# Fitting a two-helix minibinder to amidophosphoribosyltransferase

A histidine, able both to pack flat and to form hydrogen bonds, sits in a surface loop of amidophosphoribosyltransferase from Sphingomonadales. Around it, this target offers charged groups, aromatic rings and prolines to a 73-residue minibinder. Every structure here is a prediction, and every outcome is judged from those predictions without any measurement.

Target sequence: MSFLLLIKTMAVSALDYALPPRCPGCGVVVERDRSFCLACWSGMHFLGDPCCARCGLPFEHEIGKGGECAACLSQPPPFDSARAVLAYGDVARAVALRLKYGRRIGLARLIAGHMARHVRIEDRPLIVPVPLHRWRLWWRGFNQAALVADHLGRATGLSVEKHALLRPRRTQPLRGMDSRHRAKAVRGAFALAPGHDLAGRTVLLIDDVHTSGATAAACARALKRGGAAQVHLLCWARVLPDAEPLD

Starting binder: MTEEEYEQEMKDMYAEFEVSKKRFKKIGKRLLEETGGKYKEEYEEQLKDMKQHYKSTKAYKKQEFEKEQAAAQ

Predicted structure:
């Protein structure tokens, strides 16, 4: 056995010892990587049925299959459905921020693992992440939605297309805007890259946080102009109505 | 936009991309050393994506410039 192999093995073991796994929500030490502590687990609000067939808004009671909320009936969004793993809250926010700004890129696998339960694999959707503008992408060095999309593709066996949808126009930060101002801010911000035709595909659009739906709506319009037959949004977290503005 | 403005924008974009790529590689090399290579696949895919994003953005801007020039005739 070479001395170089021995030194590498010792260094990897020392690194693992010095960096114990931490809860993705609050940062306390936990026994296993990608495990939440009990407090964070009990603080998470998982979304599911019953909900609006279009936007995924939770209902208090089952209203029949395919039921839509009043807002979707009066003003149908351009996406065909939206679902989220969690309602937005402290734990959901912490995971998203640690992935984005803490460079905790392993959280993308965690998020994708939870998302996989919401995917209709039999529909063979094309996975498409919401793009960043080039300035954000090039300075941050990664697109968090694309990392999640790659892991989701591996977990489901579905194809991932990271370069069909572009964000060629810079938009100002959407935080602190009401829903009307958010819709205006993103209008026309997305386009299909040259040489892409979605050819009647079903698209699964991946994002981290879904607020008023303005970004998802703009992406869905661009994808449908590019030939997508259906666009379904899947995100890590969604802001529910009457919640405080997204920070 | 004029042809001169377009050419300058493409040069500026290339320069921005090259600076960002160098910074990304430096950060990624440090990450791989600190984690014993745990995230090697993620790093390699992110670098490939950054390069492809540059190519796609460049192609889009060329197409929009050419459309603009054709409409002006």

Each mutant is built on and compared with the incumbent, the best design so far. Edits always refer to the binder.

## R23->K + E45->Q

The mutant R23->K + E45->Q outperforms the starting design in silico and becomes the incumbent. On the first helix, K23 keeps the arginine's packing against target W139 but loses its backbone hydrogen bonds. On the second, Q45 gives up a salt bridge to target K162 while removing a negative charge near target D150. Relieved repulsion may explain the gain, though neither edit is tested alone.

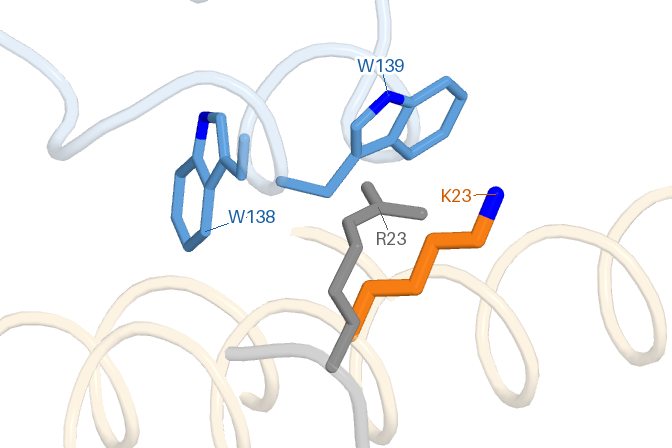
R23->K beside target W138 and W139, with the old side chain gray, the new one orange and target residues blue. Only one of the repeated predictions is pictured each time, with dashes for its possible hydrogen bonds; some don't hold up in repeat predictions, and the text doesn't count them.

## S56->Y + T57->I

By the model, S56->Y + T57->I is more likely to bind, and both edits are carried forward. Serine reaches only target L166, whereas Y56 also covers H163, A193 and H196. I57 keeps target P168 and exchanges W135 for R134 and L166. Binder H53 gains packing and a hydrogen bond with target H163. The larger side chains probably bury more of these loops.

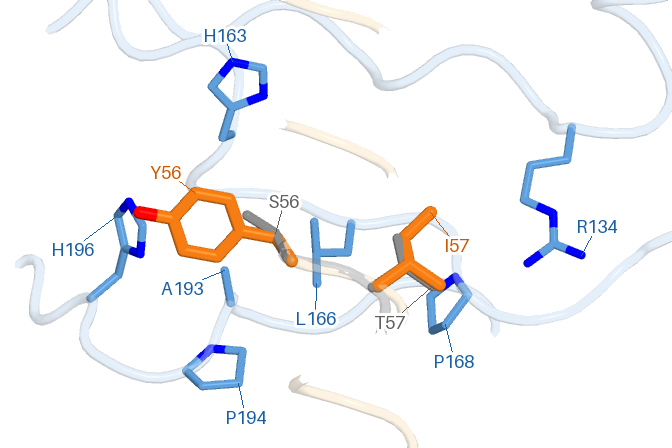
S56->Y + T57->I among target R134, H163, L166, P168 and H196.

## E16->S + Y56->H

E16->S + Y56->H is computed to be unfavorable. In the incumbent, E16 on the first helix forms salt bridges with target R134 and R170; serine only grazes W135. The smaller H56 ring misses target H196, and binder H53 loses its hold on target H163. Either edit could be responsible.

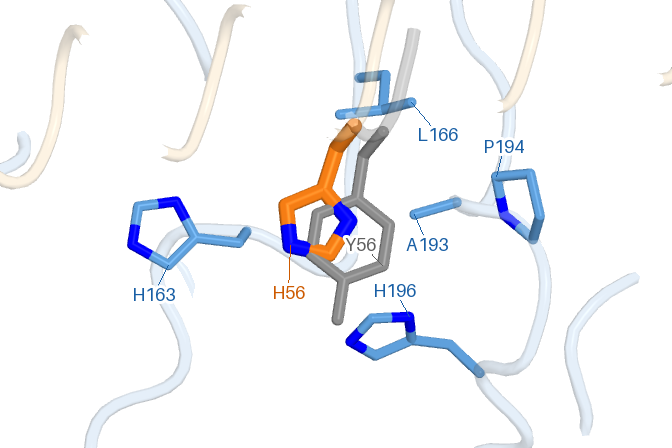
Y56->H near target H163, L166, A193 and H196.

## M13->R + K61->W

The pair M13->R + K61->W underperforms in silico. Both original residues, one on each helix, are marginal to the interface. R13 adds a hydrogen bond to the backbone of target P168, and W61 packs against P168 and R169. However, R13 brings positive charge close to target R134, and binder H53 lets go of target H163, costs that may outweigh the additions.

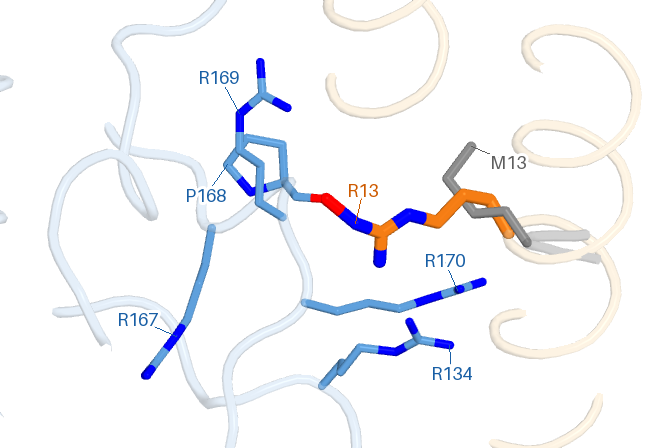
M13->R near target R134, P168 and R170.

## E42->R + Y56->N

With E42->R + Y56->N, the model finds binding far less likely and cannot place the binder reliably. In the incumbent, E42 on the second helix lies against target I105 and L147. Arginine may fit poorly there, and asparagine offers little of tyrosine's broad surface, but both explanations are conjecture.

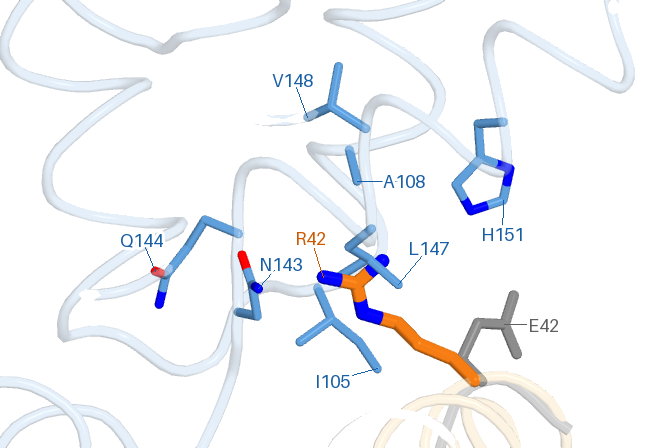
E42->R, overlaid on the earlier design's pose, near target I105 and L147.

## E16->R + Q46->M

E16->R + Q46->M is computed to be strongly unfavorable, and no trustworthy complex emerges. Charge reversal would turn two salt bridges into repulsion from target R134 and R170. Methionine would also forfeit the hydrogen bond that Q46, on the second helix, makes to the backbone of target N143.

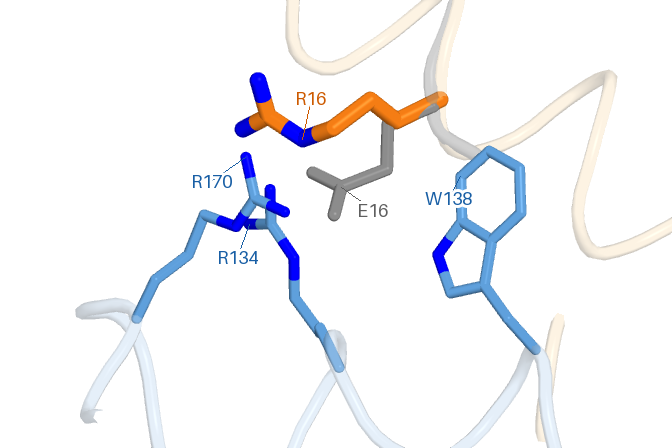
E16->R, overlaid on the earlier design's pose, near target R134 and R170.

## Q46->N + I57->V

In silico, Q46->N + I57->V underperforms by a wide margin. Each side chain loses just one carbon. N46 still touches target F142 but loses the N143 hydrogen bond, while V57 leaves target L166 and P168 and merely brushes R134. The binder shifts, its first helix settling against target W138 as H53 leaves target H163. Reach appears to matter even when chemistry is conserved.

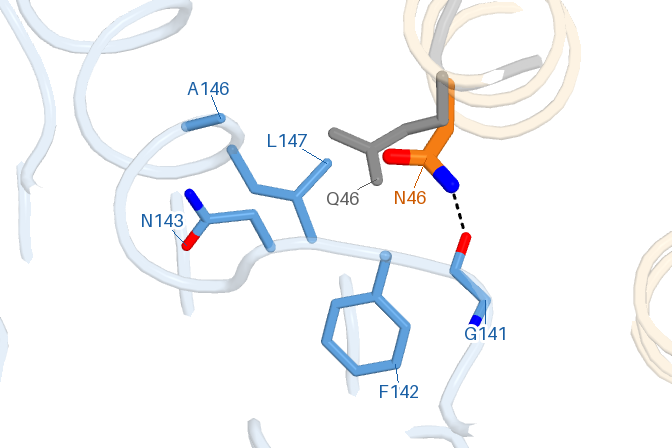
Q46->N beside target F142 and N143.

## F24->M + L31->I

F24->M + L31->I is computed to be roughly neutral, so the incumbent stays. On the first helix, M24 trades the phenylalanine's contacts with target G141 and F142 for W138. I31 retains target I105 and F142 and adds R103. This region may tolerate different nonpolar shapes, or the two effects may cancel.

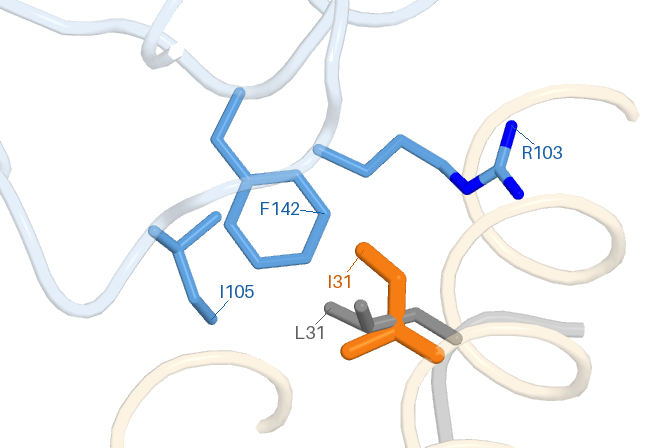
L31->I beside target R103, I105 and F142.

## D49->H + K61->Y

The model makes D49->H + K61->Y much less likely to bind and leaves its placement uncertain. D49, on the second helix, packs against target H163 and forms a salt bridge with K162, despite lying near acidic D150. Histidine would give up that charge pair, a plausible cost, though added bulk at peripheral position 61 could also contribute.

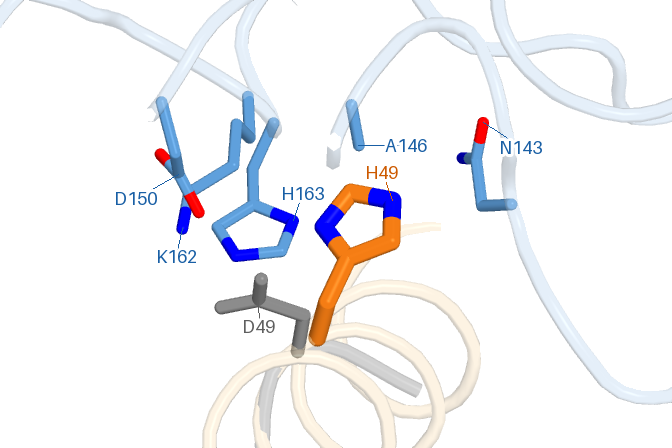
D49->H, overlaid on the earlier design's pose, near target D150, K162 and H163.

## F24->L + H53->R

F24->L + H53->R underperforms badly in silico. L24 preserves the contacts with target G141 and F142. R53, however, replaces histidine's hydrogen bond to target H163 and packing on H163 and L166 with glancing contacts. Suspicion falls on position 53, where a compact ring seems to fit better than a long, charged chain.

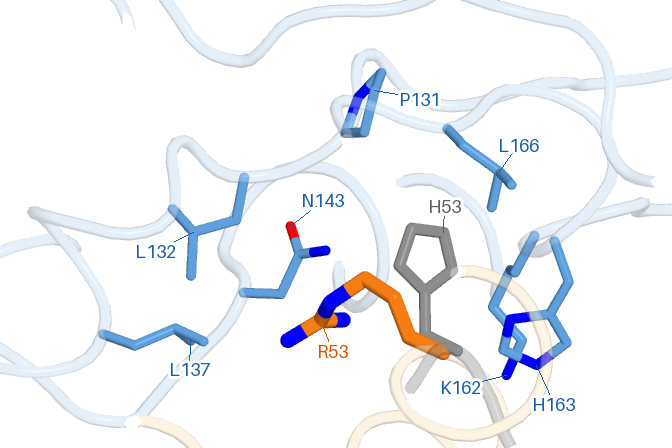
H53->R among target L132, L137, N143, H163 and L166.

## Q52->E + Q63->K

The computed effect of Q52->E + Q63->K, both on the second helix, is unfavorable. E52 packs against target H163 as glutamine does, but K63 loses target P194 and finds no stable partner. Binder K61 also comes near the like charge of target R134. These modest changes may together account for the decline.

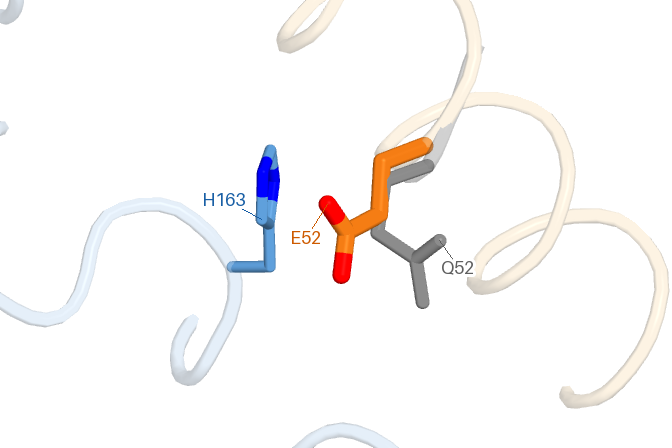
Q52->E beside target H163.

## Y39->M + Y60->F

Binding is less likely, by the model, for Y39->M + Y60->F on the second helix. M39 keeps target I105 but exchanges G106 for Y17. F60 retains the tyrosine's partners, target L166, P168, A191 and P194. The binder nevertheless shifts, losing packing by F24 and L31 and the Q46 hydrogen bond. Which edit moves it is unclear.

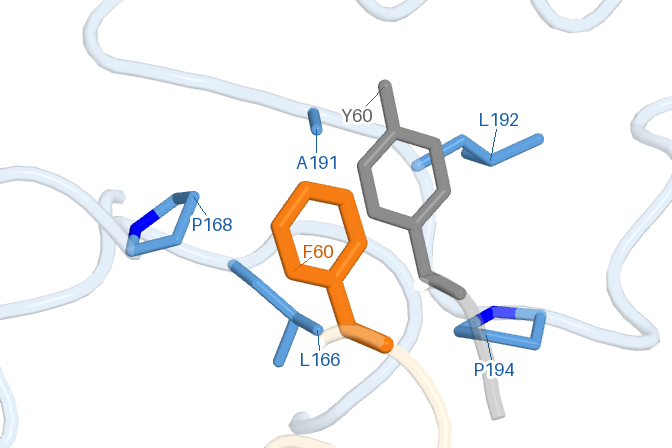
Y60->F among target L166, P168, A191 and P194.

## E16->F + I57->V

E16->F + I57->V underperforms the incumbent in silico. F16 packs against target W135 in place of the salt bridges to R134 and R170, and V57 keeps only a faint contact with target L166. The new aromatic packing apparently fails to repay these losses.

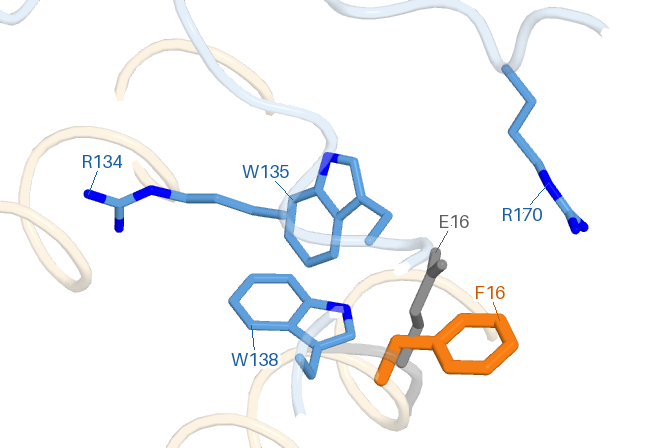
E16->F near target R134, W135 and R170.

## E16->R + I27->L

By the model, E16->R + I27->L is far less likely to bind, with no dependable binding geometry. Leucine would alter the branching where I27, on the first helix, rests against target R103 and R140. Both mutants carrying R16 fare this poorly, which suggests repulsion from target R134 and R170 without isolating it.

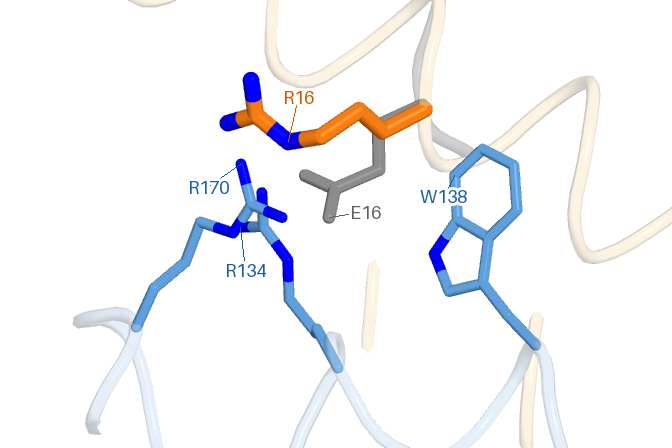
E16->R, overlaid on the earlier design's pose, with target R134, W138 and R170.

## Q45->R + Y60->M

Q45->R + Y60->M is computed to be highly unfavorable. R45, like glutamine, only skirts target D150 and K162, and M60 touches the same residues as tyrosine. Binder H53 loses target H163, but the contacts do not fully explain so large a drop. A flat ring may suit the target's prolines better than a flexible chain.

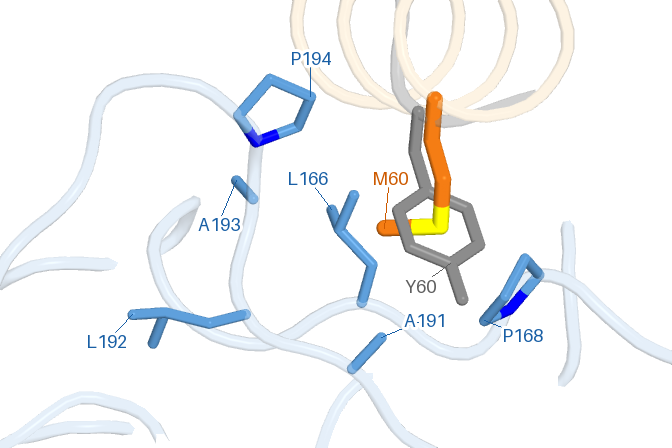
Y60->M among target L166, P168, A191 and P194.

## Y60->R + Q63->D

A large in silico loss follows Y60->R + Q63->D, and the model settles on no credible arrangement. Both edits would put charges against the largely nonpolar patch around target P194, where Y60 and Q63 pack. Stripping water from those charges is probably costly.

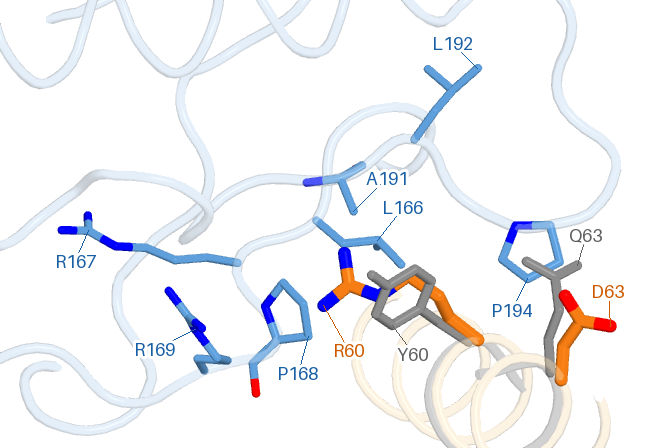
Y60->R + Q63->D, overlaid on the earlier design's pose, near target L166, P168, A191 and P194.

## G28->Q + Q46->D

G28->Q + Q46->D is less likely to bind, by the model. On the first helix, glycine grazes target F142, while Q28 makes no lasting contact. D46 keeps F142 but lacks a donor for the hydrogen bond to target N143. Binder F24, L31 and Y39 each lose a contact, suggesting that this whole region loosens.

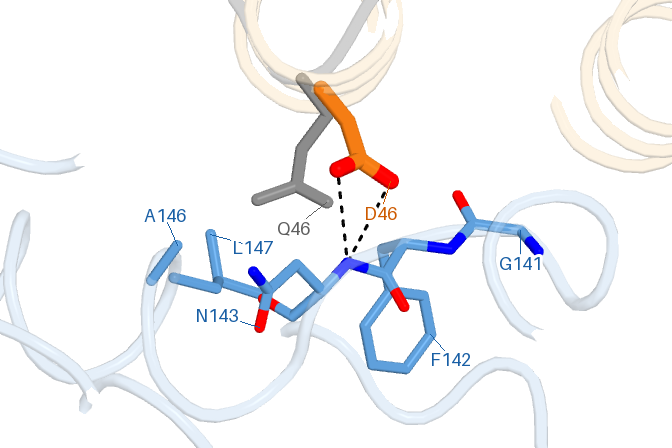
Q46->D beside target F142 and N143.

## What the target wants

The best design carries R23->K + E45->Q + S56->Y + T57->I. It far outperforms the start in silico, and its interface is predicted with confidence.

Final binder: MTEEEYEQEMKDMYAEFEVSKKKFKKIGKRLLEETGGKYKEEYEQQLKDMKQHYKYIKAYKKQEFEKEQAAAQ

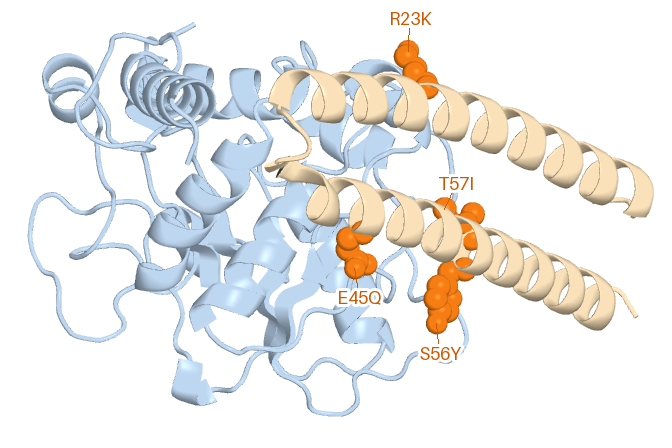
The final complex, with the target pale blue, the binder pale orange and the side chains that differ from the start as orange spheres.

The predictions favor broad coverage of the target's loops by the second helix. Aromatic Y56 and Y60 and branched I57 cover target L166, P168 and the stretch around P194, with neutral Q63 at the edge and H53 hydrogen bonding to target H163. Around target I105 and F142, binder F24, L31 and Y39 supply packing, with some apparent latitude at 24 and 31.

Among polar groups, the predictions favor an acid at binder position 16 for target R134 and R170, another at 49 for target K162, and a neutral residue at 45. Position 46 appears to need glutamine's length and amide to reach the backbone of target N143.

They argue against positive charge near target R134, charges against the proline patch, shorter side chains at 46, 56 or 57, and changes that pull H53 from target H163. Because every mutant combines two edits, each preference remains an inference.